Target, an HPr domain-containing protein from Planctomycetota: MVEKTVTIQNAHGLHVRPATKLADLAGKFKSQVTIHKDGQDVAARSIIELLTLAAAQGTQLKIRAEGPDAAEAVDAIEKLVNARFGLD

Starting binder, a 77-residue minibinder: SEFEREYERFRRAVAGNRKRQRRLVKFLRDDPEPELGEPAARIVRKIDSLSDAELFEELAKMHLPIMAFVMRERAAQ

Modelled complex:
């Protein structure tokens, strides 16, 4: 299991457009990726579950992955988050 | 199908917790994409007059504009 903590940096948080980008990216990996916030775990491949986190700017999330490409998956998603989903 | 799976996931994620449902619909209202923001804002404007069952029903319907946005974004590739 590979895990990294990230902070949402874009102005509107994990809204529908970044949730779509994150879910599509997570779907490219074989590993099972979950996003954790405040005791809530959601599947990173599910746009709708990601939206239920209601993660505003400044929210800390844990990216967790298990599988053959887990390190690559976590690194790619961390980079996407740190790049503010290419939105700001 | 992906649509049916996402609908069931959404229902499970929002069921049974009105405080979480209120937080989520307000988050969706603030979404800059009008396909989400406008429908969610309509729910928020009447949220204090909705029963628990009515709020859940209205919020569960949000999967429709969410998936409509997703399909449009994917088709624009």
């Amino acid at each position: 299991m590979v895990e990294k903590t990230v902070t949402i940096q874009n102005a509107h948080g994990l809204h529908v457009r970044p949730a779509t980008k994150l879910a599509d990216l997570a779907g490219k990996f074989k590993s099972q990726v979950t996003i954790h916030k405040d005791g809530q775990d959601v599947a990173a491949r599910s746009i709708i579950e990601l939206l239920t986190l209601a993660a505003a700017q400044g929210t800390q999330l844990k990216i967790r992955a298990e599988g053959p490409d887990a390190a690559e998956a976590v690194d790619a998603i961390e980079k996407l988050v740190n790049a503010r989903f290419g939105l700001d | 199908s992906e649509f049916e799976r996402e609908y069931e996931r959404f229902r499970r994620a929002v069921a049974g917790n009105r405080k979480r449902q209120r937080r989520l619909v307000k988050f969706l209202r603030d979404d800059p994409e009008p396909e989400l923001g406008e429908p969610a804002a309509r729910i928020v404007r009447k949220i204090d007059s909705l029963s628990d069952a009515e709020l859940f029903e209205e919020l569960a319907k949000m999967h429709l504009p969410i998936m409509a946005f997703v399909m449009r974004e994917r088709a624009a590739q």

The site centred on the target's H15, V16 and R17 and its hydrophobic helical residues I47, I48, L51 and T52, flanked by the charged D24 and E49. All structures and binding effects came from computation rather than experiment. Each mutant was made from the best design so far, termed the parent sequence. Residues belong to the binder unless marked as the target's.

## Mutant 1: R20→Y/D31→E

Compared with the parent sequence, R20→Y/D31→E was predicted to bind far more weakly. In helix 2, R20 had packed against and hydrogen-bonded to target Q40, whereas tyrosine bonded to the backbone of target T52. In the following loop, E31 preserved the aspartate's contacts with target H15 and V16. Neither change was isolated.

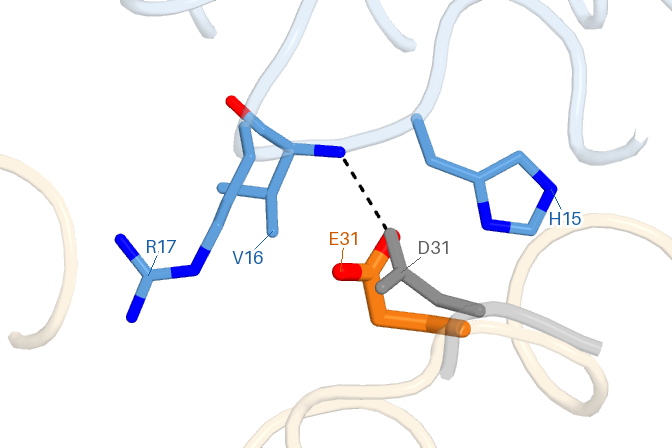
D31→E beside target H15, V16 and R17, with the old side chain gray, the new one orange and target residues blue. These views use one predicted model apiece and draw its polar contacts as dashes; the text goes by what most predictions agree on, which may be fewer bonds.

## Mutant 2: R9→S/H63→D

The predicted binding verdict for R9→S/H63→D was an improvement. In helix 1, serine replaced a salt bridge to target E49 with a hydrogen bond. In helix 4, D63 packed against target I48, which histidine had only grazed. E6 also gained hydrogen bonds to the backbone of target I47 and I48, so the smaller side chains may have allowed a closer fit there. Both changes were carried forward.

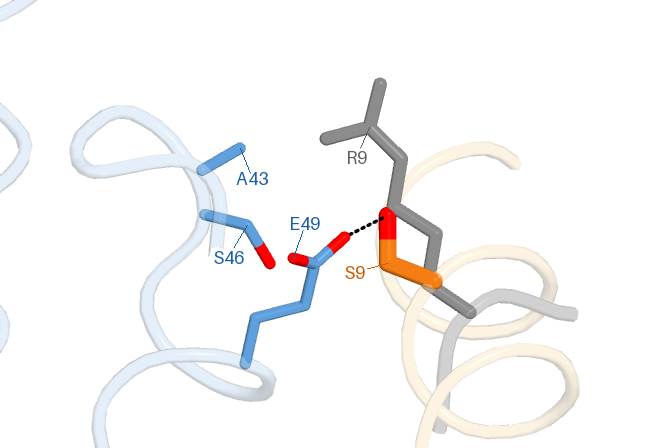
R9→S beside target A43, S46 and E49.

## Mutant 3: F10→V/R74→K

F10→V/R74→K was expected to weaken binding greatly. F10, in helix 1, had rested on target I48, which the smaller valine scarcely reached. In helix 4, lysine failed to keep the salt bridge from R74 to target D24. The binder shifted, and E6 lost its bonds to the target backbone.

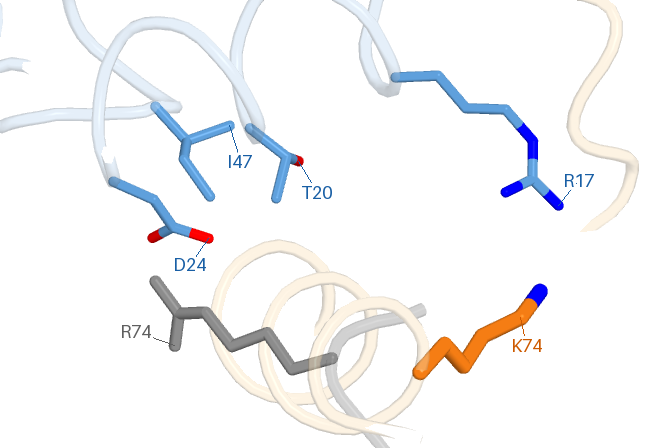
R74→K beside target R17, T20, D24 and I47.

## Mutant 4: L28→F/D30→A

Modelled binding of L28→F/D30→A was far inferior to that of the parent sequence. These helix 2 positions had only brushed target L51 and H12, respectively, yet the mutant could not be placed reliably. The bulkier ring may have disrupted packing, but either change could have been responsible.

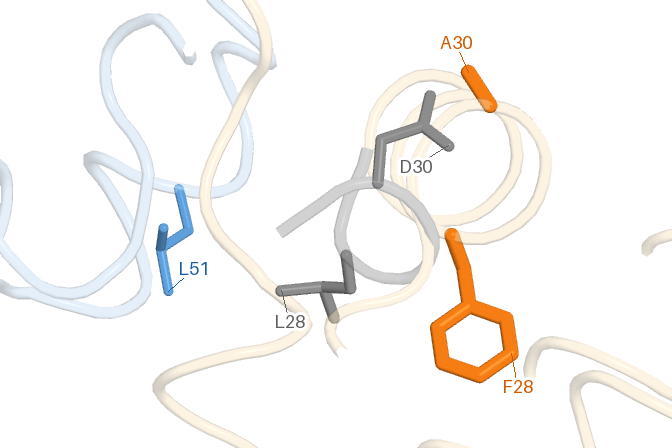
L28→F/D30→A laid onto the parent pose, near target L51.

## Mutant 5: F27→M/F69→L

For F27→M/F69→L, the computed verdict was much poorer binding. F27, in helix 2, had covered target L14, H15, A54 and A55; methionine reached target G13 but left H15 and A55. In helix 4, leucine did not sustain the packing of F69 against target V16 and R17. Broad aromatic faces probably suited these surfaces better.

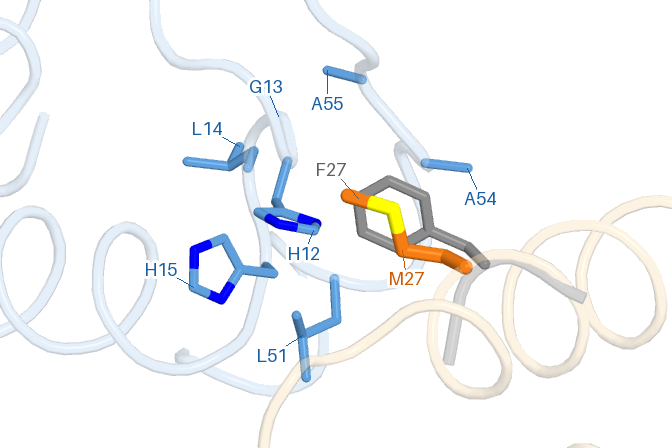
F27→M beside target H12, G13, L14, H15, L51, A54 and A55.

## Mutant 6: R23→K/F27→L

There was reason to expect much weaker binding with R23→K/F27→L. In helix 2, R23 had lain near the like-charged target K37, and lysine made no lasting contact. L27 touched target L51 and A54 but abandoned L14, H15 and A55, again suggesting a need for the ring, although the changes were not separated.

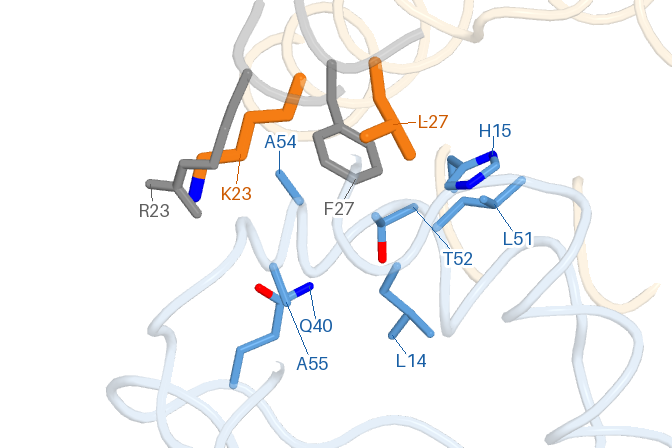
R23→K/F27→L beside target L14, H15, Q40, L51, T52, A54 and A55.

## Mutant 7: D31→V

Against the parent sequence, D31→V showed far inferior predicted binding. The loop aspartate had packed against target H15 and V16 and hydrogen-bonded to the latter's backbone. With valine, whose side chain cannot accept such a bond, no dependable pose emerged. A polar anchor appeared to matter here.

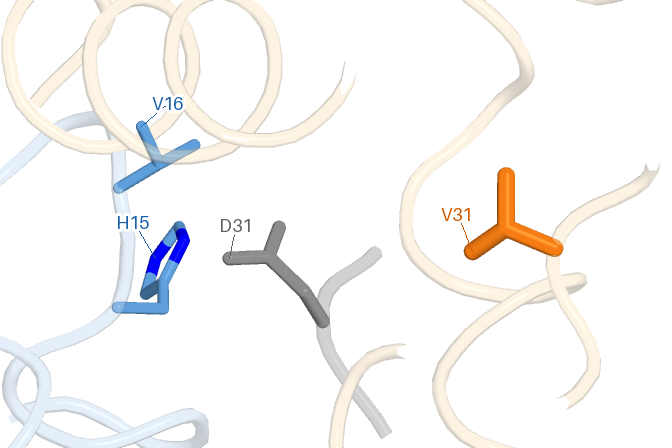
D31→V laid onto the parent pose, near target H15 and V16.

## Mutant 8: R74→K

With R74→K alone, predicted binding worsened. The salt bridge to target D24 disappeared despite the conserved charge, perhaps because lysine lacks arginine's reach and forked hydrogen-bonding group. The loss was smaller than in mutant 3, implying that F10→V had added to the damage there.

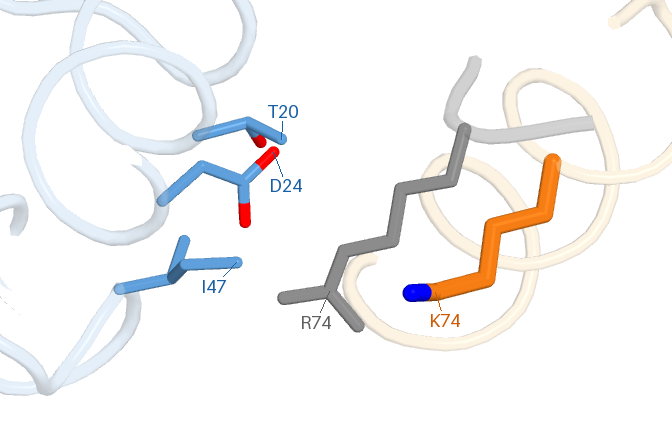
R74→K beside target T20, D24 and I47.

## Mutant 9: E73→R

E73→R was expected to make binding much weaker. The helix 4 glutamate had packed against target R17 and formed a salt bridge with it. Arginine put two positive charges together, a likely source of repulsion, and E6 lost its hold on the backbone of target I47 and I48.

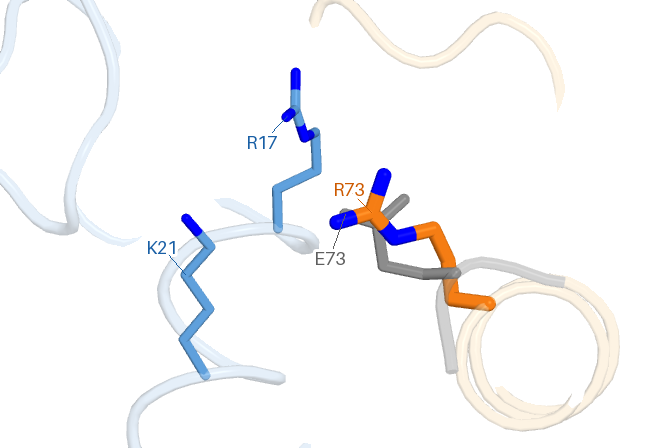
E73→R beside target R17 and K21.

## Mutant 10: E6→F/F10→A

E6→F/F10→A was computed to bind far less well than the parent sequence. In helix 1, E6 had hydrogen-bonded to target S46 and the backbone of I47 and I48; phenylalanine merely packed against S46. A10 touched target I48 and E49 but offered much less hydrophobic surface than F10. Either loss could have contributed.

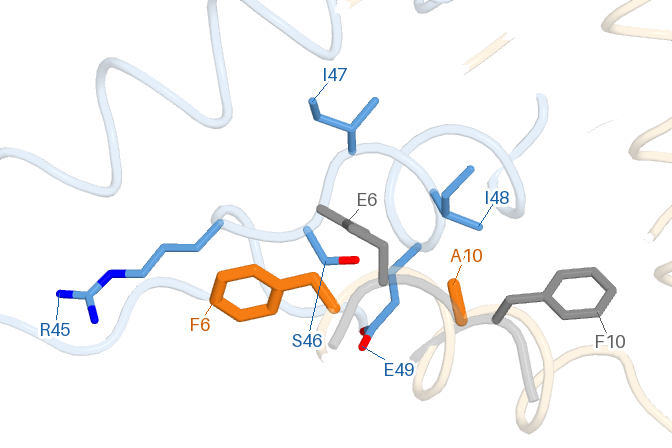
E6→F/F10→A beside target R45, S46, I47, I48 and E49.

## Mutant 11: F27→M

The modelled verdict for F27→M alone was a large decline in binding. Methionine retained target L14, H15 and A54 but missed A55, and E73 stopped packing against target R17. This change thus sufficed for a loss like that of mutant 5, plausibly because a flexible chain fitted less snugly than a rigid ring.

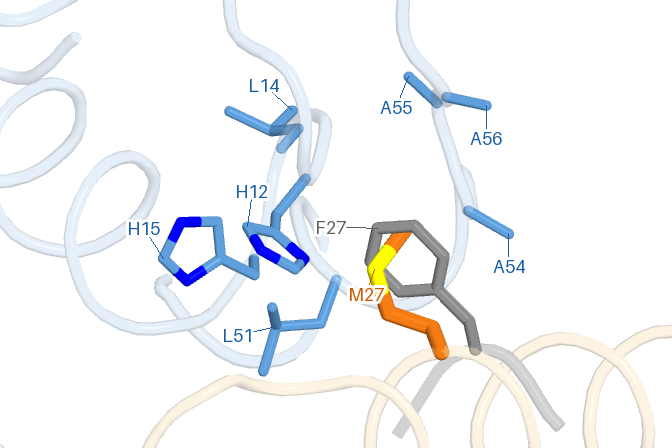
F27→M beside target H12, L14, H15, L51, A54, A55 and A56.

## Mutant 12: R74→E

A marked weakening of binding was expected from R74→E. The salt bridge to target D24 gave way to neighbouring negative charges. The penalty exceeded that of lysine, consistent with repulsion adding to the loss of the bridge.

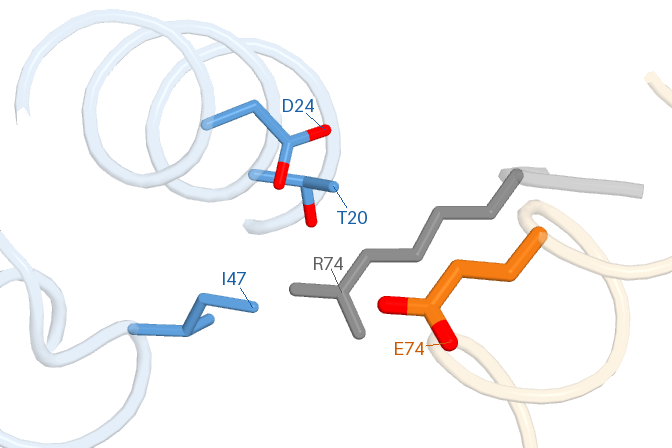
R74→E beside target T20, D24 and I47.

## Mutant 13: P65→R

Relative to the parent sequence, P65→R had superior predicted binding. Neither residue at this helix 4 position made lasting contact with the target, so the effect was presumably indirect: removing proline may have relaxed the helix. R23 gained hydrogen bonds to target Q40 and the T52 backbone, and R20 packed against T52, while E6 lost its contacts with target S46. The change was carried forward.

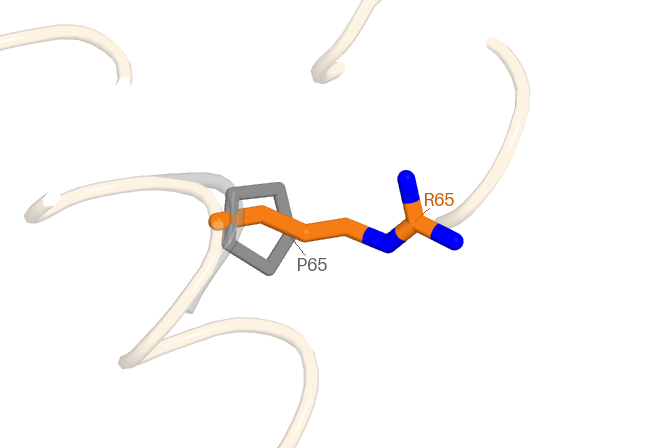
P65→R, with no target residue close enough to be drawn.

## Mutant 14: D63→E

For D63→E, predicted binding held about steady. Both acids packed against target I48, suggesting room for the longer chain. E6 regained its hydrogen bond to target S46, while R20 left target T52. The parent sequence was retained.

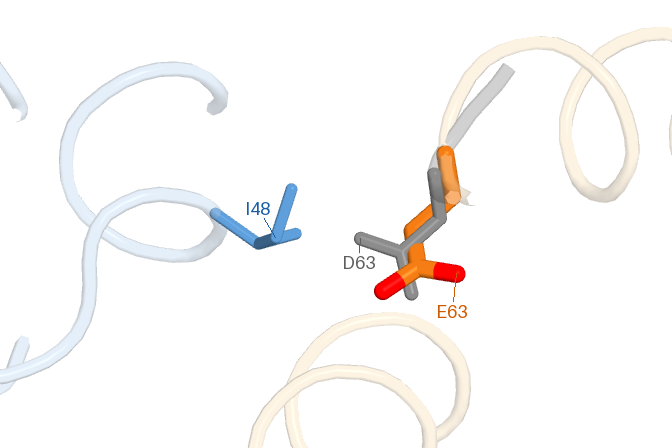
D63→E beside target I48.

## Mutant 15: A13→I

A13→I was expected to leave binding essentially unchanged. In helix 1, isoleucine added packing against target T52 to alanine's contact with target E49. However, R20 and R23 lost their contacts with target T52, possibly offsetting the gain. The change was not kept.

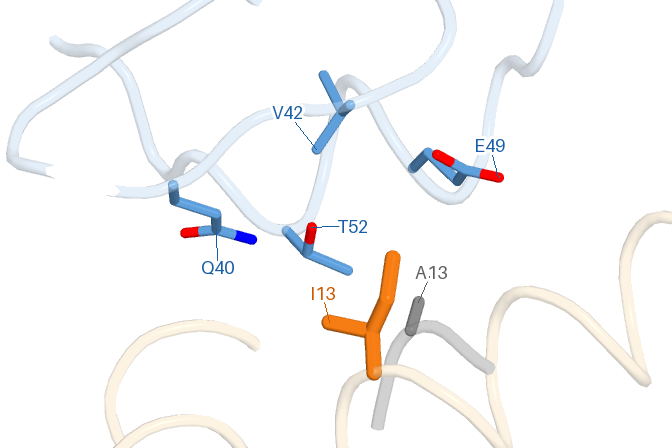
A13→I beside target Q40, V42, E49 and T52.

## Mutant 16: L28→E

Computed binding of L28→E fell far below that of the parent sequence. Leucine had only grazed target V16 and L51, but glutamate yielded no reliable pose. Together with mutant 4, this suggested that the position needed both nonpolar character and a particular size, perhaps to support the binder's own packing.

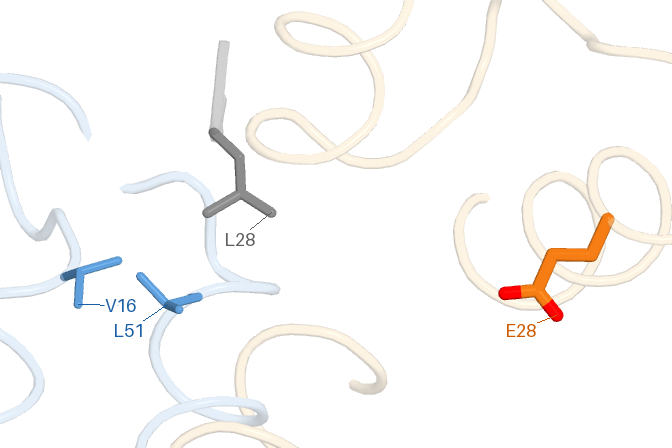
L28→E laid onto the parent pose, near target V16 and L51.

## Resulting design

The best design was mutant 13, carrying R9→S/H63→D/P65→R. It had a confidently modelled interface and far better predicted binding than the starting binder.

Final sequence: SEFEREYESFRRAVAGNRKRQRRLVKFLRDDPEPELGEPAARIVRKIDSLSDAELFEELAKMDLRIMAFVMRERAAQ

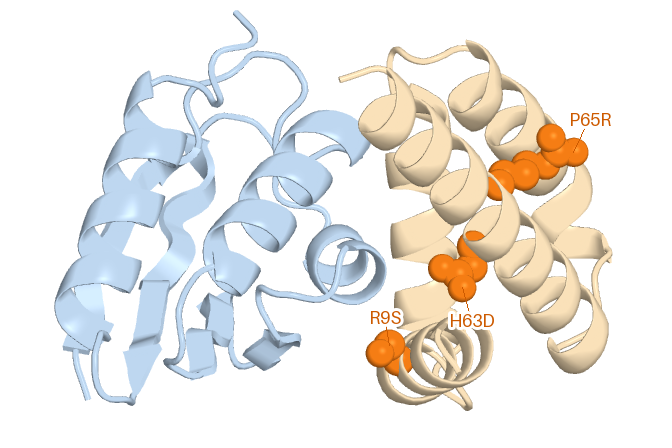
The final complex, with the target pale blue, the binder pale orange and side chains differing from the start as orange spheres.

The predictions favored a hydrophobic centre bordered by matched polar groups. The clearest preferences were for phenylalanine at 27 over target L14, H15, A54 and A55, aspartate at 31 against the target V16 backbone, an acid at 73 facing target R17, and arginine at 74 facing target D24. Leucine at 28 was preferred despite its slight contact. F10 on target I48 and F69 on target V16 and R17 also appeared worth keeping, although they were changed only in pairs.

Either acid served at 63, and alanine or isoleucine at 13, while arginine was favored over proline at 65. The predictions argued against like charges opposite target R17 or D24, aliphatic replacements for F27, valine at 31 and glutamate at 28.